Scientist: One small alanine on the target's helix has binder residues from both CDR1 and CDR3 gathered around it. The target is a cystatin-like protein from Penaeus vannamei, and the binder is a nanobody.

Target sequence: MMMTGGISDAKPFSEEVQQLLEAVKSELEEKLGKKLDRFQLVSYKTQVVAGTNYFAKMDIGGEELVHMRVYRNLQGEVSLHSHQHPKTREEDIEYF

Starting nanobody: QVQLQESGGGLEQAGDSLRLSCAASGLTENILAMGWFRQAPGKEREFVAYITYRDGSTYYTNSVKGRFTISRDNAKNTVYLQMNSLKPEDTAVYYCARWVTSRRGGWVKIYRYWGQGTQVTVSS

This is the structural model for those sequences.
């Protein structure tokens, strides 16, 4: 396992981060194969690189969660890197 | 030219209701969300609520949950904030905000536009 050095403690809801995730929501829906009626940020962790990696725990309804990894570069552009699904609310955010 | 115009601000008593509107002109395609922030004297601008353009999902700051309702009318390019059970701590300049995306080869850039603000004052 790669060590998780540089990854932050869990942070609570941020409207700024929610909007970053909304910007890539449709790509996540495509990968999950379904439309998401609920898409609420529960918490997230960050890792500073040349830019920022966001590891976000998203409540997608029905007792179902997704962890998303989104990269924001120094120009402020974002892209969906990867995701983990299904996840439970109790599962902590891990590096991936 | 993109312009956001708020209306509906005013002076109210605690417990009253007020409805804010924000109409946009000149905004292009790729609207991500619309919302409201507020700034009380001597404080930083804080998030109040937003609604996503496509599916209408809503998010609220804790202090307004159950009292404020955000809604939108995409055909009129307008977002609304219904403010019920007003409190003196709701006193602030309320700013309309709009998020727009630009996409390029798997990358998304988010732009945020602001209105001029409308004053809401709630007396005790």
């Amino acid at each position: 396992m790669m060590m998780t050095g540089g990854i932050s403690d869990a942070k609570p809801f941020s409207e700024e981060v929610q909007q970053l995730l909304e910007a890539v929501k449709s790509e996540l829906e495509e990968k999950l194969g379904k439309k998401l009626d609920r898409f609420q940020l529960v918490s997230y962790k960050t890792q500073v690189v040349a830019g920022t990696n966001y590891f976000a725990k998203m409540d997608i309804g029905g007792e179902e969660l997704v962890h998303m990894r989104v990269y924001r570069n120094l120009q402020g552009e974002v892209s969906l890197h990867s995701h983990q699904h299904p996840k439970t609310r109790e599962e902590d955010i891990e590096y991936f | 030219q993109v312009q956001l115009q708020e209306s509906g601000g005013g002076l109210e008593q605690a417990g009253d209701s007020l409805r804010l509107s924000c109409a946009a002109s000149g905004l292009t395609e790729n609207i991500l969300a619309m919302g409201w922030f507020r700034q009380a004297p001597g404080k930083e601008r804080e998030f109040v609520a937003y609604i996503t353009y496509r599916d209408g999902s809503t998010y609220y700051t804790n202090s307004v949950k159950g009292r404020f309702t955000i809604s939108r009318d995409n055909a009129k390019n307008t977002v609304y904030l219904q403010m019920n059970s007003l409190k003196p701590e709701d006193t602030a300049v309320y700013y309309c905000a709009r998020w727009v995306t630009s996409r390029r080869g798997g990358w998304v850039k988010i732009y945020r536009y602001w209105g001029q603000g409308t004053q809401v004052t709630v007396s005790s």

How do they fit together?

Colleague: That alanine is Ala23, numbering sequentially along each chain rather than by an antibody scheme. CDR2 lies along the same helix, near the target's Gln18, Gln19 and Glu22, while CDR3 also reaches the strand carrying Glu77 to Ser79. All the structures and the effects of sequence changes are computed predictions, not measurements.

Scientist: What does Asp55Ser do in the binder's CDR2?

Colleague: This mutant is expected to bind about as well as the starting design, which stays in place. Asp55 forms a salt bridge with the target's Lys25, whereas serine only grazes it. The charge pair seems to add little, as is common where water competes for the charges.

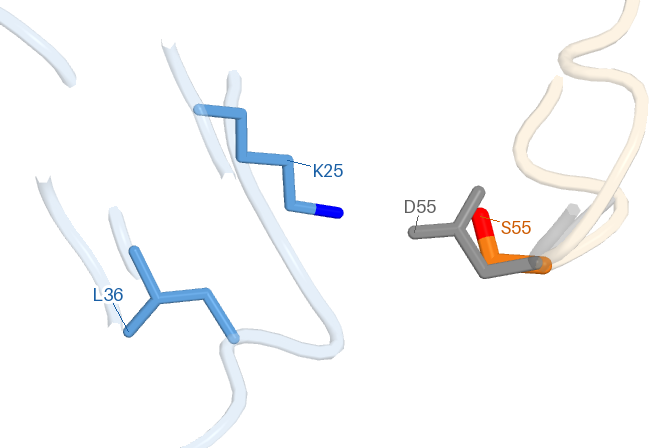
Asp55Ser beside the target's Lys25 and Leu36, with the old side chain gray, the new one orange and target residues blue. Dashes in these pictures mark polar contacts in a single prediction; the text counts only contacts that most of the models share.

Scientist: And Trp99Leu/Thr101Ile/Arg103Thr/Ile110Leu, all in CDR3?

Colleague: It is expected to be a weaker binder and is not kept. Leu99 still meets the target's Gln19, and Ile101 settles against Ala23. However, Thr103 loses the arginine's hydrogen bond to the Ala23 backbone, and Leu110 trades the target's Leu20 for Gln19. Those losses may outweigh the new contacts, but no edit can be singled out.

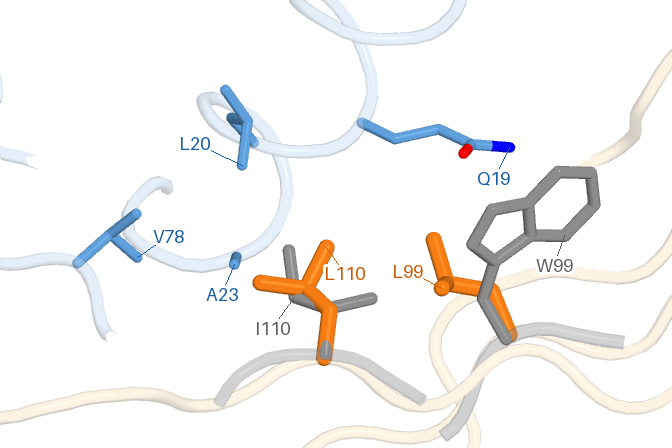
Ile110Leu and Trp99Leu with the target's Gln19, Leu20, Ala23 and Val78.

Scientist: What about Leu32Val in CDR1?

Colleague: The prediction is a far weaker binder, so Leu32 stays. Leucine rests against the target's Glu22 and Ala23, and with valine the nanobody cannot be placed reliably. Being shorter and branched next to the backbone, valine may fail to fill the space over the helix.

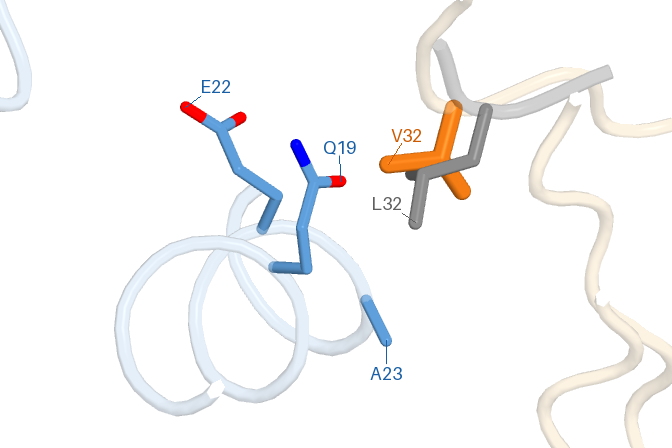
Leu32Val near the target's Gln19, Glu22 and Ala23.

Scientist: How does Ser57Gly in CDR2 fare?

Colleague: It is expected to be a stronger binder and becomes the best design so far. Serine only brushes the target's Asp37, and glycine makes no lasting contact. Nearby, the binder's Arg54 gains a salt bridge to the target's Glu29, though like charges also draw closer. Glycine may let the loop settle differently, but the contacts offer no clear explanation.

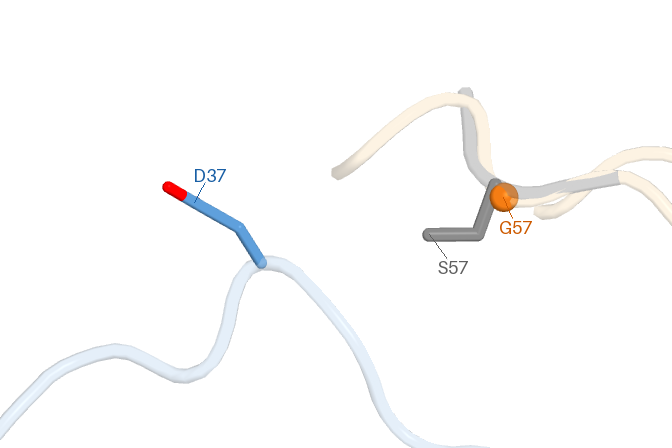
Ser57Gly beside the target's Asp37.

Scientist: With Gly57 in place, what does Leu32Phe do?

Colleague: A far weaker binder is expected, and leucine is retained. The ring still meets the target's Glu22 and Ala23, but the binder's Thr52 loses touch with Glu22. Taken with valine, this suggests that the position needs a particular size and shape as well as hydrophobicity.

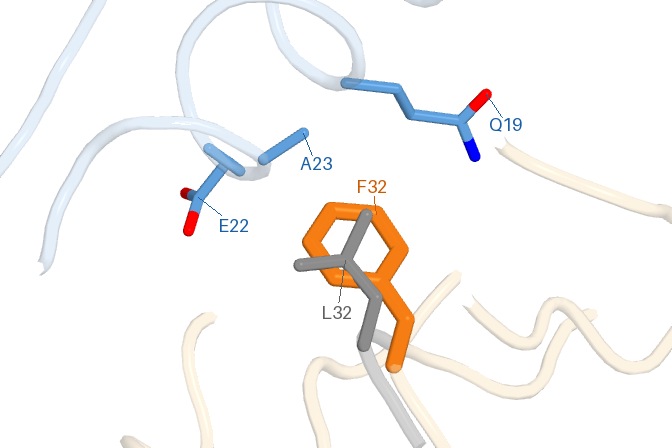
Leu32Phe against the target's Gln19, Glu22 and Ala23.

Scientist: And its CDR1 neighbour, with Ala33Leu?

Colleague: That mutant is expected to be a weaker binder, so alanine stays. Leucine turns a glancing contact with the target's Gln19 into a fuller one, but the binder's Tyr50 loses its contact with Glu15. The added bulk may nudge the nanobody out of its preferred position.

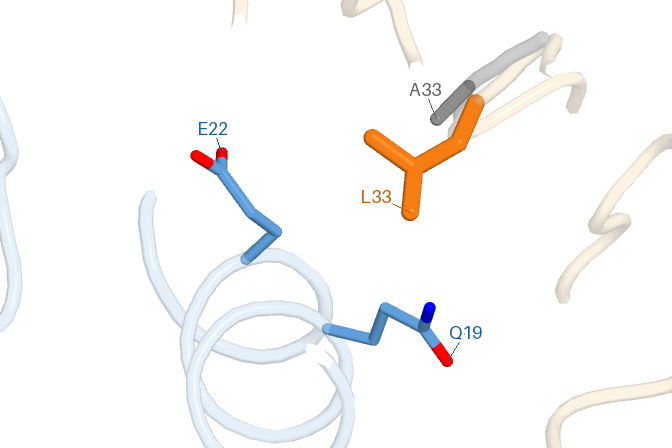
Ala33Leu near the target's Gln19 and Glu22.

Scientist: What happens with Tyr59Glu in CDR2?

Colleague: It is expected to be a far weaker binder and is set aside. Tyrosine lies against the target's Phe13, Gln18 and Gln40, and hydrogen-bonds to Gln18, Glu22 and the Phe39 backbone. Glutamate gives no dependable binding arrangement. Removing the ring while bringing a negative charge near the target's Glu22 is a plausible cause.

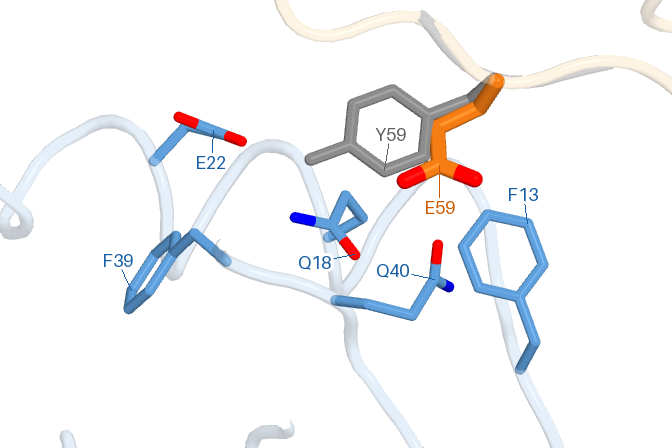
Tyr59Glu laid onto the earlier design's pose, with the target's Phe13, Gln18, Glu22, Phe39 and Gln40.

Scientist: How about Tyr50Phe, also in CDR2?

Colleague: This one is expected to be a stronger binder, making it the best design so far. Both rings lie against the target's Glu15, Gln18 and Gln19, so the contacts alone don't explain the gain. The tyrosine hydroxyl shows no hydrogen bond to the target, and removing it may avoid the cost of burying an unpaired polar group.

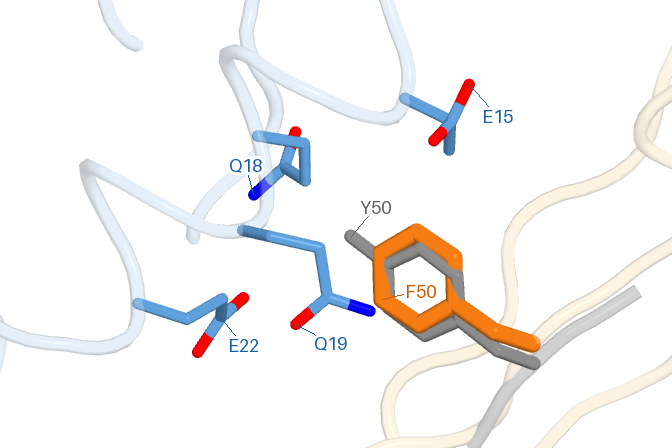
Tyr50Phe with the target's Glu15, Gln18, Gln19 and Glu22.

Scientist: On top of Gly57 and Phe50, what does Glu29Phe/Asp55Tyr/Tyr59Phe/Gly106Lys do across the binder's loops?

Colleague: The prediction is a stronger binder, and all four edits enter the best design so far. Tyr55 gives up the salt bridge to lie against the target's Glu22, Lys25 and Asp37, and it hydrogen-bonds to Glu22. Phe59 keeps the ring contacts but loses the hydrogen bonds, so Tyr55 may be taking over at Glu22. Lys106 rests against the target's Ser79, while Phe29 stays off the interface. The binder's Arg103 also gains a salt bridge to Glu27. The credit belongs to the set as a whole.

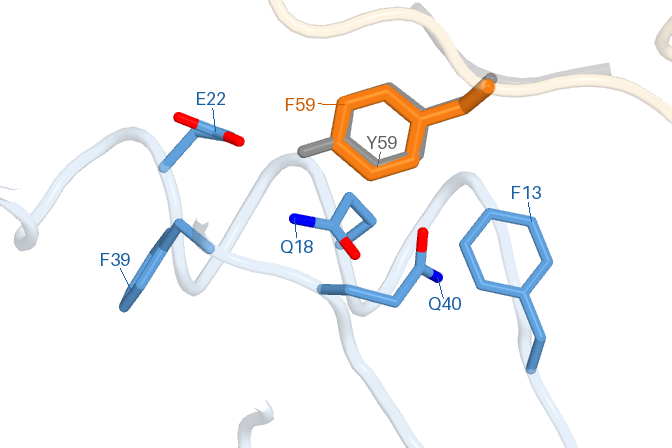
Tyr59Phe with the target's Phe13, Gln18, Glu22, Phe39 and Gln40.

Scientist: And Leu32Ile/Tyr55Lys/Lys106Arg/Val108Ala from there?

Colleague: It is expected to be a far weaker binder, and none of it carries forward. Ile32 keeps leucine's partners, and Arg106 makes a backbone hydrogen bond with the target's Ser79. But Lys55 no longer engages the target's Glu22, and Ala108 loses contact with Ala23 while keeping its backbone bond to Val78. Thinner coverage of the helix may be responsible, though the edits can't be separated.

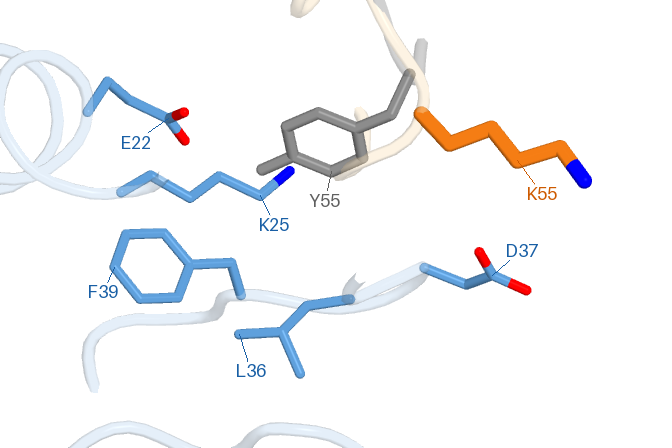
Tyr55Lys with the target's Glu22, Lys25, Leu36, Asp37 and Phe39.

Scientist: What does Ile110Gln do in CDR3?

Colleague: Expect a far weaker binder, so Ile110 remains. Isoleucine covers the target's Gln19, Leu20 and Ala23. Glutamine adds a hydrogen bond to the Gln19 backbone but leaves Leu20, and the binder's Arg103 loses its bond to Ala23. A polar amide seems a poor match for this hydrophobic patch.

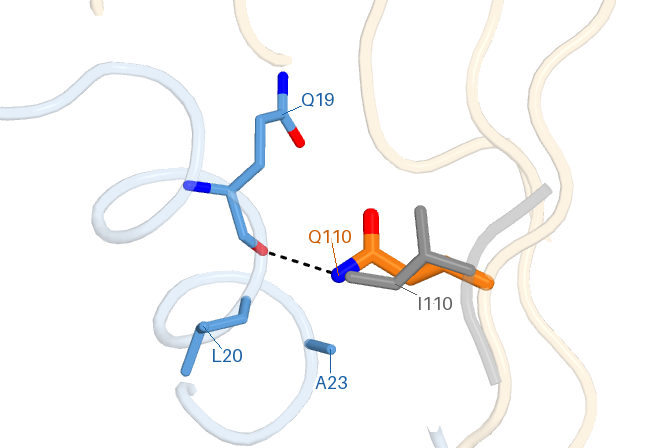
Ile110Gln beside the target's Gln19, Leu20 and Ala23.

Scientist: And Trp99His in the same loop?

Colleague: This mutant is also expected to be a far weaker binder and is dropped. Histidine still touches the target's Gln19 and even hydrogen-bonds to it. Elsewhere, though, the binder's Tyr55 lets go of Glu22, and Arg103 loses its bond to the Ala23 backbone. The large tryptophan ring may help hold the surrounding loops in position.

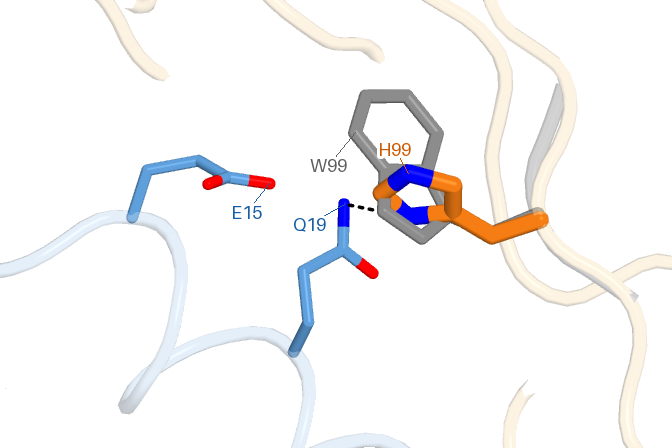
Trp99His near the target's Glu15 and Gln19.

Scientist: What comes of Leu32Gln/Phe50His/Thr52Ala/Ile110Thr?

Colleague: A far weaker binder is predicted, leaving the best design so far unchanged. The original residues line the target's helix from Glu15 to Ala23, and the mutant has no reliable placement from which to read contacts. Making three hydrophobic side chains polar while trimming Thr52 probably removes too much packing, though each edit's share is unknown.

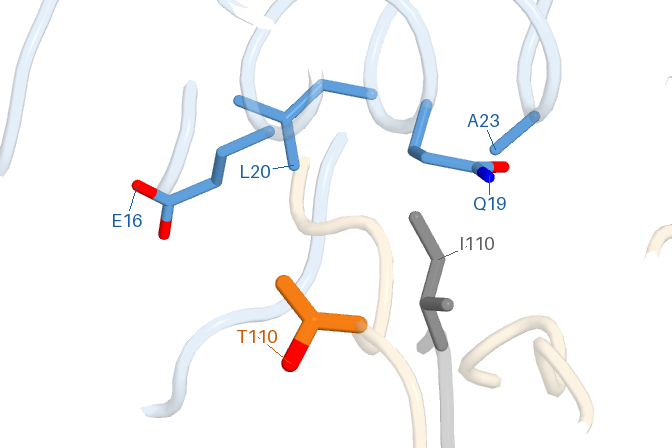
Ile110Thr laid onto the earlier design's pose, with the target's Glu16, Gln19, Leu20 and Ala23.

Scientist: How does Phe59Leu in CDR2 compare?

Colleague: It is expected to be a far weaker binder, so phenylalanine stays. Leucine reaches the same target residues, Phe13, Gln18 and Gln40, yet the binder's Thr52 and Tyr55 both lose Glu22. A flat ring may seat CDR2 in a way that a branched chain cannot.

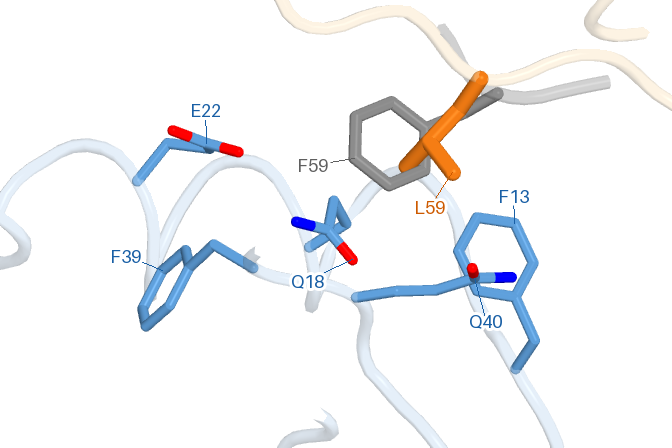
Phe59Leu with the target's Phe13, Gln18, Glu22, Phe39 and Gln40.

Scientist: And Phe59His?

Colleague: That is expected to be a weaker binder, by less than with leucine, and it isn't kept. Histidine hydrogen-bonds to the target's Glu22 and Gln40 but loses Phe13, while the binder's Tyr55 comes away from Glu22 and Lys25. Across the substitutions here, a ring appears to help, preferably the larger one of phenylalanine or tyrosine.

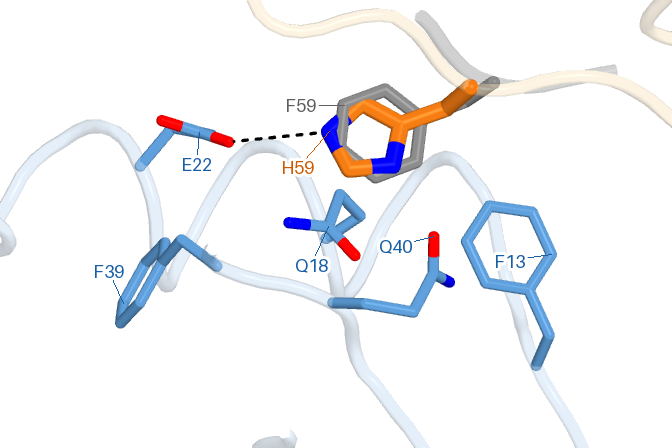
Phe59His with the target's Phe13, Gln18, Glu22, Phe39 and Gln40.

Scientist: What about Trp107Tyr in CDR3?

Colleague: The expected binding is essentially unchanged, and Trp107 is retained. Tryptophan spreads over the target's Tyr71, Asn73 and Glu77 to Ser79, whereas tyrosine keeps only Glu77 and Ser79. The wider footprint apparently adds little.

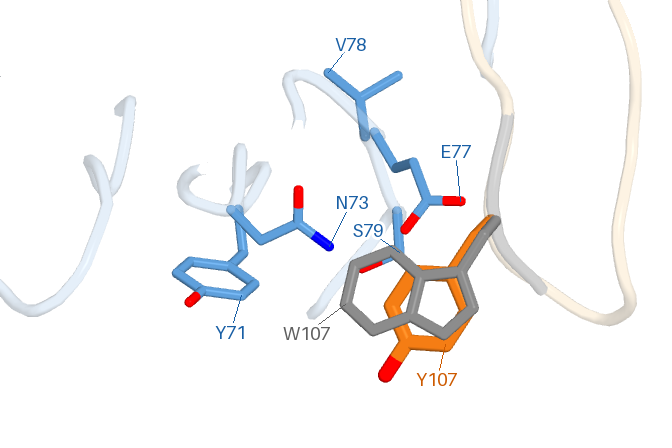
Trp107Tyr with the target's Tyr71, Asn73, Glu77, Val78 and Ser79.

Scientist: Which design comes out best overall?

Colleague: The one carrying Glu29Phe/Tyr50Phe/Asp55Tyr/Ser57Gly/Tyr59Phe/Gly106Lys. It is expected to be a far stronger binder than the starting design, and its interface is predicted with confidence.

Final nanobody: QVQLQESGGGLEQAGDSLRLSCAASGLTFNILAMGWFRQAPGKEREFVAFITYRYGGTFYTNSVKGRFTISRDNAKNTVYLQMNSLKPEDTAVYYCARWVTSRRGKWVKIYRYWGQGTQVTVSS

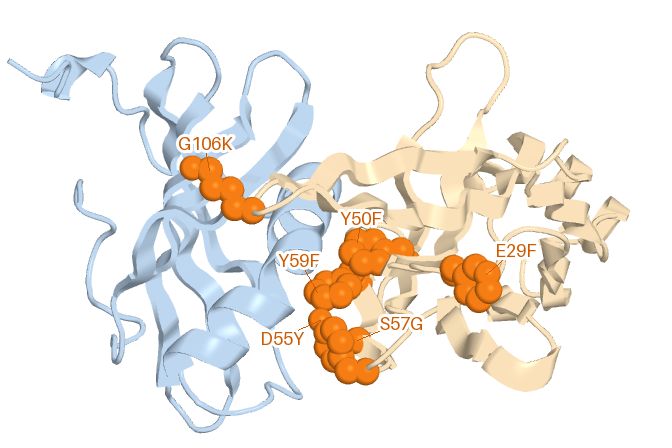
The whole final complex, with the target pale blue, the binder pale orange and side chains that differ from the start as orange spheres.

Scientist: So what does this target want from a binder?

Colleague: The predictions favor close, largely hydrophobic packing along its helix. On the binder, that means leucine at 32 over the target's Glu22 and Ala23, isoleucine at 110 over Leu20 and Ala23, and tryptophan at 99 against Gln19. In CDR2 they favor phenylalanine at 50, glycine at 57, and phenylalanine or tyrosine at 59 beside the target's Phe13. Tyr55 fits well at the target's Glu22, though its contribution is never isolated.

Along the target's strand, the binder's Val108 pairs backbone to backbone with Val78 and Arg104 forms a salt bridge with Glu77, while position 107 accepts either tryptophan or tyrosine.

The predictions argue against resizing Leu32, adding bulk at 33, removing the ring at 59, or swapping the large hydrophobic side chains on the helix for polar ones, even when the swap gains a hydrogen bond.